# Mutational analysis of a minibinder against a streptococcal SMI1/KNR4 family protein

The target was an SMI1/KNR4 family protein from *Streptococcus*. Its binding site spanned helices, strands and loops, and mixed acidic residues with aromatic, aliphatic and basic ones. The binder was a 90-residue design with two helices.

Target sequence: MSKKFNNRTFRKIEEIYSVYLPDEFKKVYGNMEELPENWYDWSDFSPQNVKVLSNYIQVIKENITEDIEYVDWSDNWGEAPSNLELTKGEILSCLMNSPTLLPIFGHRYIASCNTPISPVFSIVGSDIIYYSKSLTDYFHGITVSRETNLSNLPQIPFWSDIAQ

Starting binder sequence: MELSRRGRRILRQVRREFREERRELRFEARPELDRKEAEFFREYADGYTAQELFRMWFERRYEFRNAFLRPFRERMREAIRELRRRLLAA

Co-folded model of the target and the binder:
């Protein structure tokens, strides 16, 4: 049985969705014998699946936008604007310019950016959590512990600034 | 109206404390949320694609998670609003 995920598949994903696949995505997907149950099938290029995955990519930022008042100004961004409406506007701007997220399973995502390790975020509306330190850990069912210092985890622009 | 530099520092510190409290609440809720997710996928696995299941779960999970966190969010929002009001009056 040939592998579902090879370099041709990865290039096609990047072209169709206009995303960058980090090395850990390629490592995990390229080495799996079969797609885990209920994981999104990034190798299914049918128009239906492309529409579904494209929509899920888009909806992440839309859901946060609806809850923008619950997104806290990060200590990493310097001094917050003095005005509440200016603060929301700046956060929305940062969100719109942030790395695209790639859905893995359910509401778990990794960033579409060039990083050595891809932390897995859990995102529901404006509720953003470090779920696993890496996609490899996630594949093996390993999650971030209560005692973990979040500043020691791999950092993704914007997303790591607001993750809990 | 604008907060002083000292007022902004105080507000940032209190927000940080609320973020830490929210993180603890999430760790308390995580096992039940994960159980509900597994239960949902087990119940509906037959007859639906993975994408259909995630869309269906996405809608339910949003409601479930928000119901758990809503009292905290409302308390935090009111506390921050009141603190800001007091800092502006000082």
């Amino acid at each position: 049985m040939s592998k579902k995920f090879n370099n041709r598949t990865f290039r096609k994903i990047e072209e169709i969705y206009s995303v960058y696949l980090p090395d850990e995505f390629k490592k995990v997907y390229g080495n799996m014998e079969e797609l885990p149950e209920n994981w999104y099938d990034w190798s299914d290029f049918s128009p239906q699946n492309v529409k579904v995955l494209s929509n899920y990519i888009q909806v992440i930022k839309e859901n946060i936008t609806e809850d923008i008042e619950y997104v806290d100004w990060s200590d990493n961004w310097g001094e917050a604007p003095s005005n509440l409406e200016l603060t929301k506007g700046e956060i929305l701007s940062c969100l719109m310019n942030s790395p695209t997220l790639l859905p893995i399973f359910g509401h778990r995502y990794i960033a579409s950016c060039n990083t050595p390790i891809s932390p897995v975020f859990s995102i529901v509306g404006s509720d953003i959590i470090y779920y696993s330190k890496s996609l490899t850990d996630y594949f093996h069912g390993i999650t971030v512990s209560r005692e973990t210092n979040l500043s020691n985890l791999p950092q993704i622009p914007f997303w790591s600034d607001i993750a809990q | 109206m604008e907060l002083s530099r000292r007022g902004r520092r105080i507000l940032r510190q209190v927000r940080r404390e609320f973020r830490e409290e929210r993180r603890e609440l999430r760790f308390e809720a995580r096992p039940e949320l994960d159980r509900k997710e597994a239960e949902f996928f087990r119940e509906y696995a037959d007859g639906y694609t993975a994408q259909e299941l995630f869309r269906m779960w996405f809608e339910r999970r949003y409601e479930f998670r928000n119901a758990f966190l809503r009292p905290f969010r409302e308390r935090m929002r009111e506390a921050i609003r009141e603190l800001r009001r007091r800092l502006l009056a000082a």

All structures and outcomes were computed rather than measured, so experiments might show different effects. Each variant was compared with the parent sequence, meaning the best design up to that point. Mutations always refer to the binder.

## Phe27→Gln/Ala50→Leu/Met76→Lys

In helix 1, Phe27 lay against target Val144, Ser145 and Arg146. In helix 2, Ala50 touched target Asn38, and Met76 had no stable partner. The mutations left the predicted stability of the complex essentially unchanged and were not kept. On the target, Gln27 retained only Arg146, Leu50 added Tyr40, and Lys76 formed a salt bridge with Asp72. Gains and losses may have cancelled.

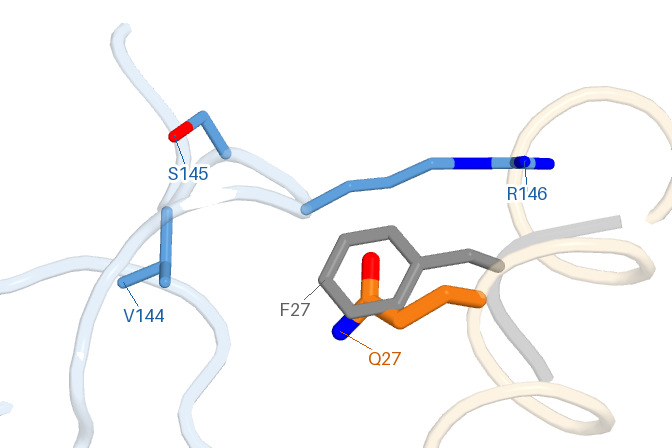
Phe27→Gln beside target Val144, Ser145 and Arg146, with the old side chain gray, the new one orange and target residues blue. Each close-up shows one of several predicted models, with close polar atoms joined by dashes; the description keeps to bonds found in a majority of the models.

## Leu53→Val/Arg55→Lys/Arg65→Leu

Along helix 2, Leu53 and Arg55 grazed target Asn38 and Tyr56, respectively, while Arg65 touched target Val124 and paired with Asp127. This variant was predicted to preserve affinity, and the parent sequence stood. Val53 and Lys55 made no lasting contacts, and Leu65 kept only target Val124, suggesting that the salt bridge was dispensable in this background.

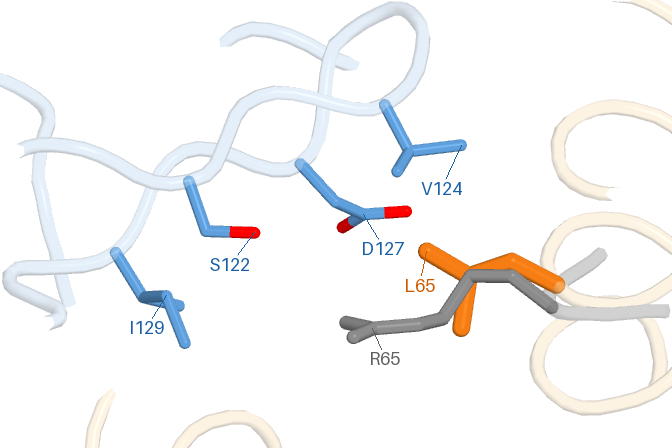
Arg65→Leu with target Ser122, Val124, Asp127 and Ile129.

## Arg30→His

Arg30, in helix 1, donated a hydrogen bond to the backbone of target Val144. Histidine produced no net change in modelled binding and was not adopted. Its ring rested on target Ile129 and Tyr131, and binder Asp34 gained a salt bridge with target Arg108, perhaps just compensating for the lost bond.

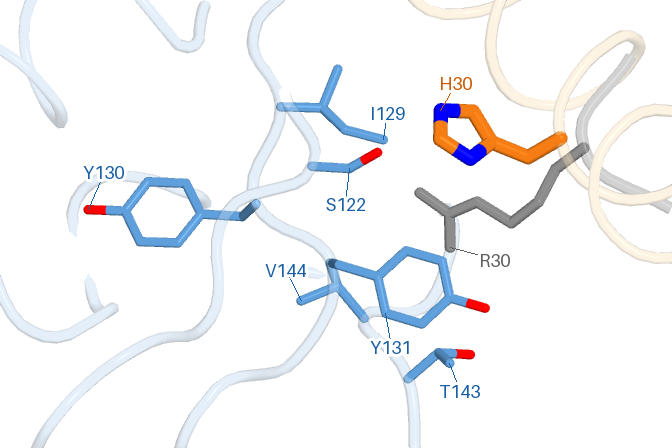
Arg30→His near target Ile129, Tyr131 and Val144.

## Arg30→Gln

The same arginine, still bonded to the target backbone in the parent sequence, was changed to glutamine. This variant was the stronger predicted binder and was carried forward. Gln30 settled against target Tyr131. A shorter, neutral side chain may suit this spot, although histidine also reached that ring, and the contacts did not explain the difference.

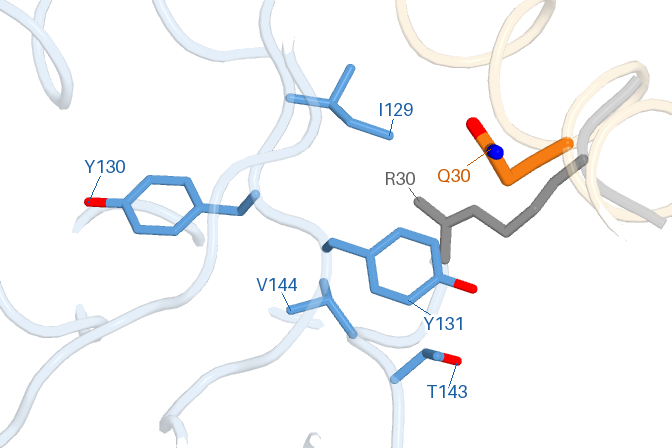
Arg30→Gln near target Ile129, Tyr131 and Val144.

## Arg19→Lys/Glu37→Leu/Arg65→Pro

Arg19 and Glu37 in helix 1 and Arg65 in helix 2 formed salt bridges with target Asp75, Arg108 and Asp127, respectively. The mutations destabilized the modelled complex and were discarded. The binder could not be placed reliably, so its new contacts were unknown. Proline may have distorted helix 2, and leucine cannot pair with a charge, but neither effect was isolated.

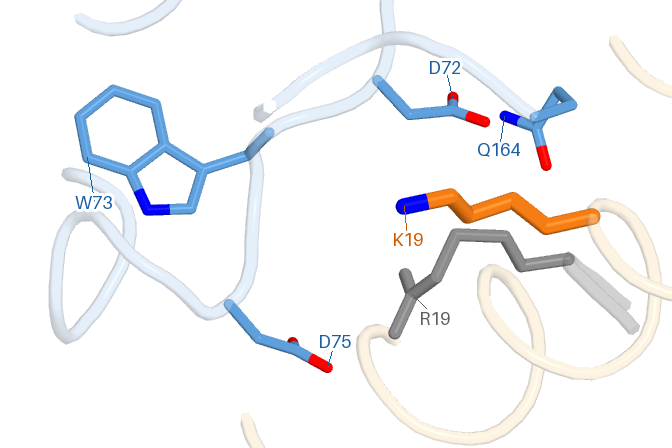
Arg19→Lys with target Asp72, Trp73, Asp75 and Gln164.

## Arg26→Asn/Phe41→Tyr/Arg65→Lys

In helix 1, Arg26 contacted target Asp127 and Ile129, and Phe41 lay on target Asn38 and Phe105. Binder Arg65 paired with the same Asp127. The combination was predicted to enhance affinity and became the parent sequence. On the target, Asn26 kept Ile129, Tyr41 kept both partners, and Lys65 touched Val124 and Asp127 without a salt bridge. Binder Arg19 and Arg22 gained hydrogen bonds to the target backbone, so the benefit may have come from a resettling of helix 1.

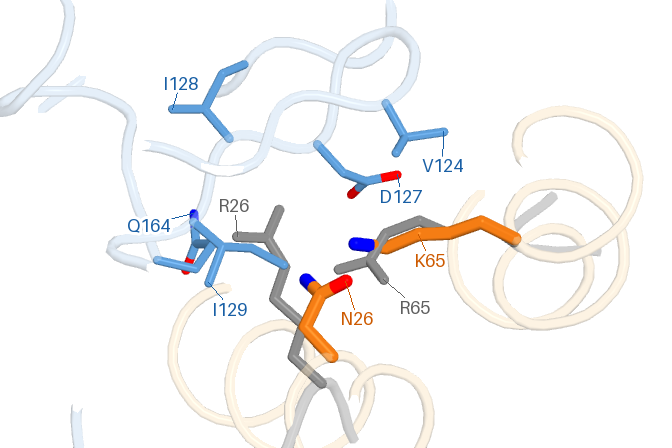
Arg26→Asn and Arg65→Lys around target Val124, Asp127 and Ile129.

## Arg23→Tyr

Arg23, in helix 1, hydrogen-bonded to the target backbone at Arg146 and Thr148 and touched Leu150 and Gln164. Tyrosine produced a gain in predicted binding and was retained. It kept only target Gln164, but binder Phe54 and Phe58 now engaged target His107. Releasing the arginine's bonds may have let helix 2 sit more favorably.

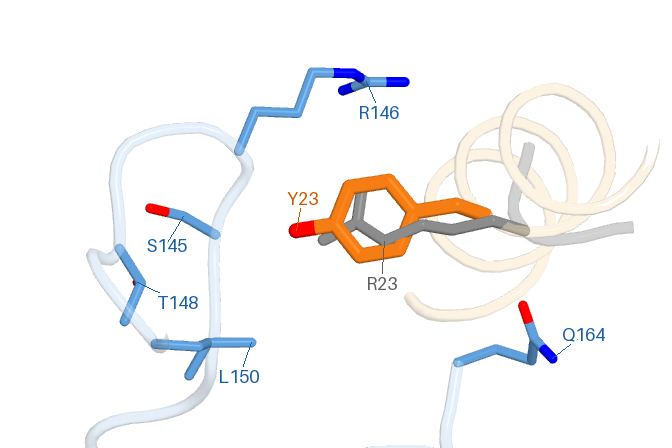
Arg23→Tyr with target Arg146, Thr148, Leu150 and Gln164.

## Arg55→Asp/Arg61→Val

In helix 2, Arg55 had no persistent partner, whereas Arg61 hydrogen-bonded to target Ser122, touched Val124 and paired with Asp127. The variant was by far the stronger predicted binder and replaced the parent sequence. Asp55 accepted a hydrogen bond from target Tyr56, and Val61 fitted against target His107 and Val124. Binder Arg15 and Arg19 also gained salt bridges with target Asp72. A compact nonpolar residue plausibly suited the surface around target Val124, although either mutation could have driven the gain.

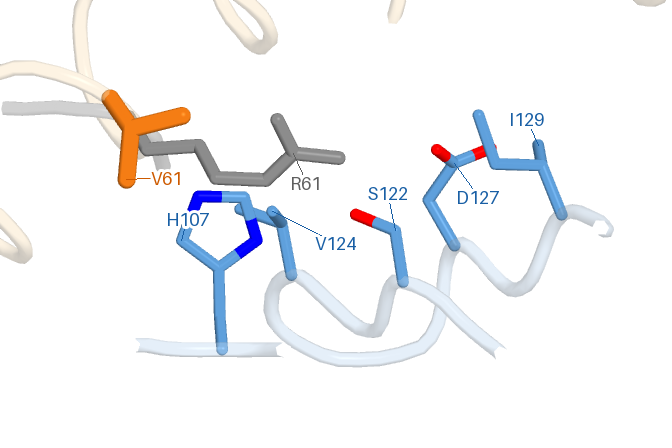
Arg61→Val with target His107, Ser122, Val124 and Asp127.

## Tyr41→Ala/Ala45→Asn

Tyr41 rested on target Asn38 and Phe105, while Ala45, in the loop between the helices, brushed target Glu37. The pair severely destabilized the predicted complex and was dropped. Ala41 only skimmed target Glu37, and Asn45 found no regular partner. Loss of the aromatic ring was the likelier cause, though the loop mutation may have contributed.

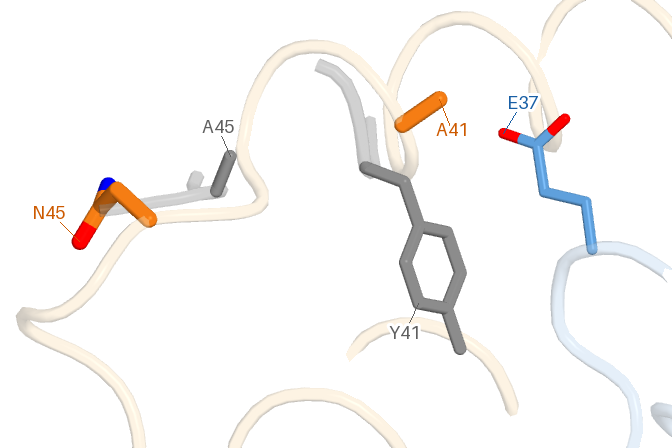
Tyr41→Ala and Ala45→Asn near target Glu37, with the old binder superimposed on the new pose.

## Arg12→Asn/Gln30→Glu/Lys65→Arg

In helix 1, Arg12 paired with target Glu79, and Gln30 lightly touched target Ile129 and Tyr131. Lys65 contacted target Val124 and by now paired with Asp127. The variant was predicted to reduce affinity sharply and was set aside. Asn12 lost its partner, Glu30 lay against target Ile129, and Arg65 added a hydrogen bond to target Ser122. Binder Arg15 and Arg19 both lost their bridges to target Asp72. Since earlier parents had carried Arg65, weaker charge pairing along helix 1 or a carboxylate beside a nonpolar residue seemed more probable causes.

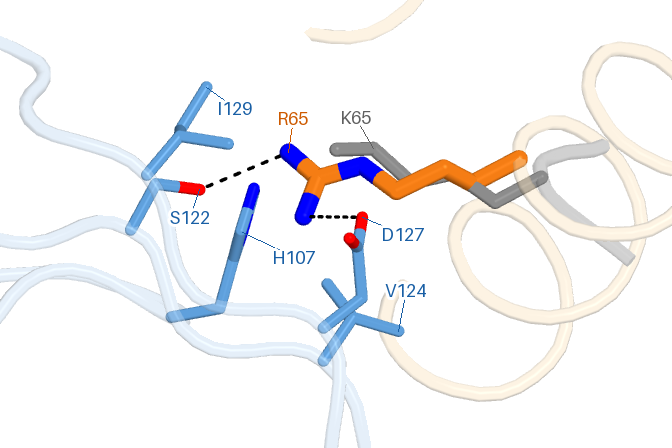
Lys65→Arg with target Ser122, Val124 and Asp127.

## Arg8→Gln

Arg8, early in helix 1, formed a salt bridge with target Glu79. Glutamine produced no net change in computed binding, so the arginine stayed. Gln8 still touched the glutamate without pairing with its charge. The bridge may have been redundant, because binder Arg12 engaged the same residue in the parent sequence.

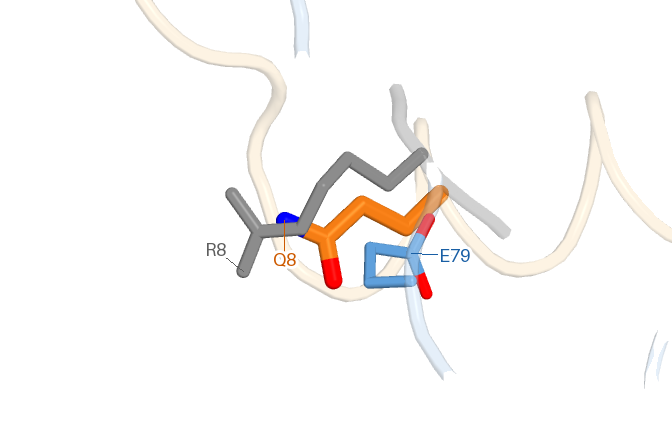
Arg8→Gln beside target Glu79.

## Glu20→Ala/Ala50→Leu/Phe54→Ala

Glu20, in helix 1, made marginal contact with target Gln164. In helix 2, Ala50 touched target Asn38, and Phe54 covered target Tyr56, Gly106 and His107. This variant was the stronger binder in the model and became the parent sequence. Ala20 remained peripheral, Leu50 added target Tyr40, and Ala54 met target Tyr40 and Tyr56. Binder Trp57 and Phe58 newly reached target His107 and Tyr56, respectively. Leu50 had appeared earlier in a neutral combination, so any benefit from it may have depended on its neighbors, including the smaller residue at 54.

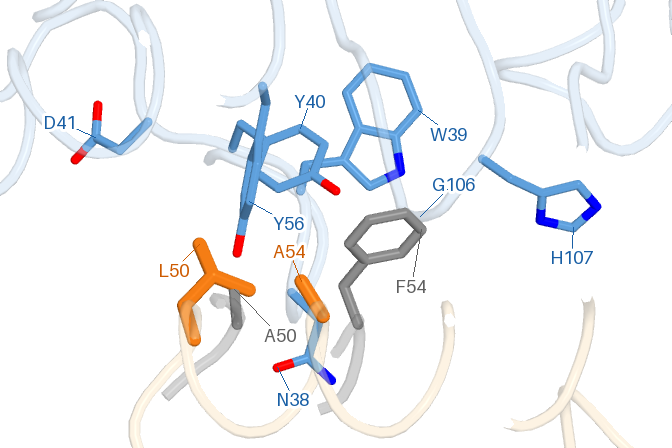
Phe54→Ala and Ala50→Leu among target Asn38, Tyr40, Tyr56 and His107.

## Arg22→Asn/Phe27→Tyr/Asp34→Leu

Along helix 1, Arg22 hydrogen-bonded to target Gln164, Phe27 lay on target Ser145 and Arg146, and Asp34 bonded to target Arg108 and Tyr131. The mutations greatly destabilized the modelled complex and were not kept. Asn22 still touched its partner, but Tyr27 disengaged and Leu34 scarcely reached target Tyr131. Salt bridges to target Asp72 and Asp75 were also lost. Removing the carboxylate at 34 was a plausible cause, inseparable here from the other mutations.

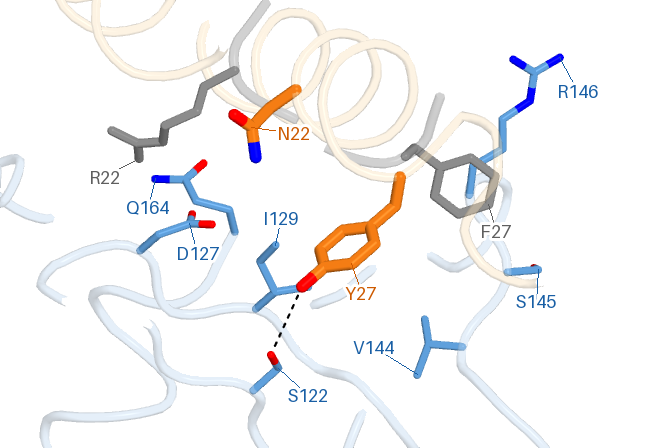
Phe27→Tyr and Arg22→Asn near target Asp127, Ser145, Arg146 and Gln164.

## Phe58→Leu

Phe58, in helix 2, contacted target Tyr56, Gly106 and His107. Leucine was predicted to preserve affinity, and the parent sequence was retained. Leu58 kept target Tyr56 and His107, suggesting that nonpolar bulk mattered more here than aromaticity.

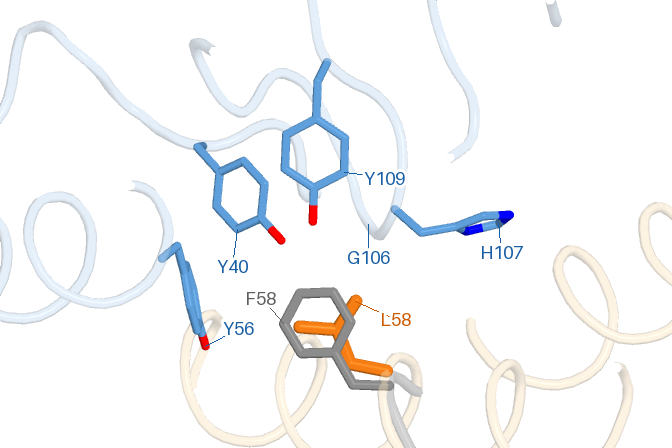
Phe58→Leu with target Tyr56, Gly106 and His107.

## Arg22→Lys

Arg22, in helix 1, donated a hydrogen bond to target Gln164. Lysine brought no net change in predicted binding and was not adopted. It formed a salt bridge with target Asp127 instead, apparently an even exchange of polar contacts.

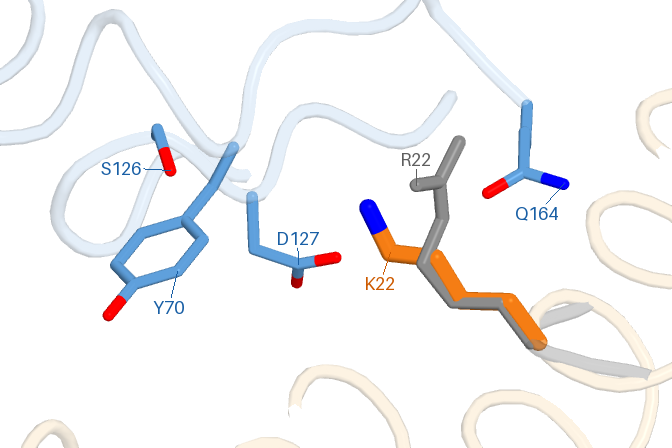
Arg22→Lys with target Tyr70, Ser126, Asp127 and Gln164.

## The resulting design and the target's preferences

The best design combined Glu20→Ala/Arg23→Tyr/Arg26→Asn/Arg30→Gln/Phe41→Tyr/Ala50→Leu/Phe54→Ala/Arg55→Asp/Arg61→Val/Arg65→Lys. It was predicted to bind far better than the starting design, and its interface was modelled with confidence.

Final binder sequence: MELSRRGRRILRQVRREFRAERYELNFEAQPELDRKEAEFYREYADGYTLQELADMWFERVYEFKNAFLRPFRERMREAIRELRRRLLAA

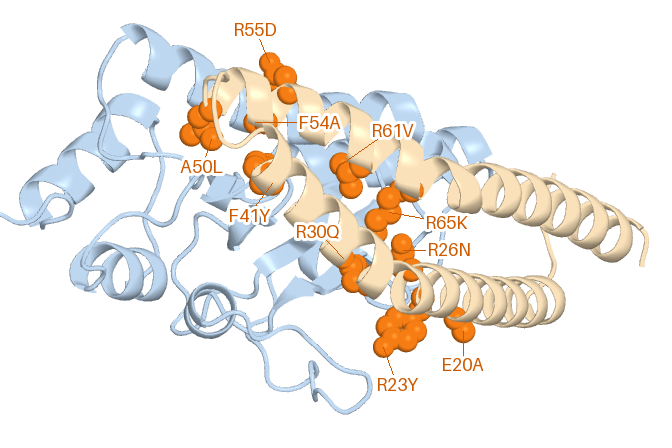
The final complex, with the target pale blue, the binder pale orange and side chains that differ from the start as orange spheres.

Along binder helix 1, the predictions favored complementary charges: arginines at 12, 15, 16 and 19 facing target Glu79, Asp72 and Asp75, and carboxylates at 34 and 37 facing target Arg108. Between these groups they favored neutral residues, namely Tyr23, Asn26, Phe27 and Gln30. An aromatic ring at binder position 41 covered target Asn38 and Phe105.

Along helix 2, they favored a largely nonpolar face, with Leu50, a small residue at 54, Trp57, phenylalanine or leucine at 58, and Val61, set against target Tyr40, Tyr56, His107 and Val124. Binder Asp55 and Lys65 added polar links to target Tyr56 and Asp127.

Only the gains from Tyr23 and Gln30 were isolated, and every predicted loss involved several mutations. With that caution, the predictions argued against stripping helix 1 of its charged residues at 12, 34 or 37, placing an acid at 30, removing the ring at 41, or putting proline within helix 2.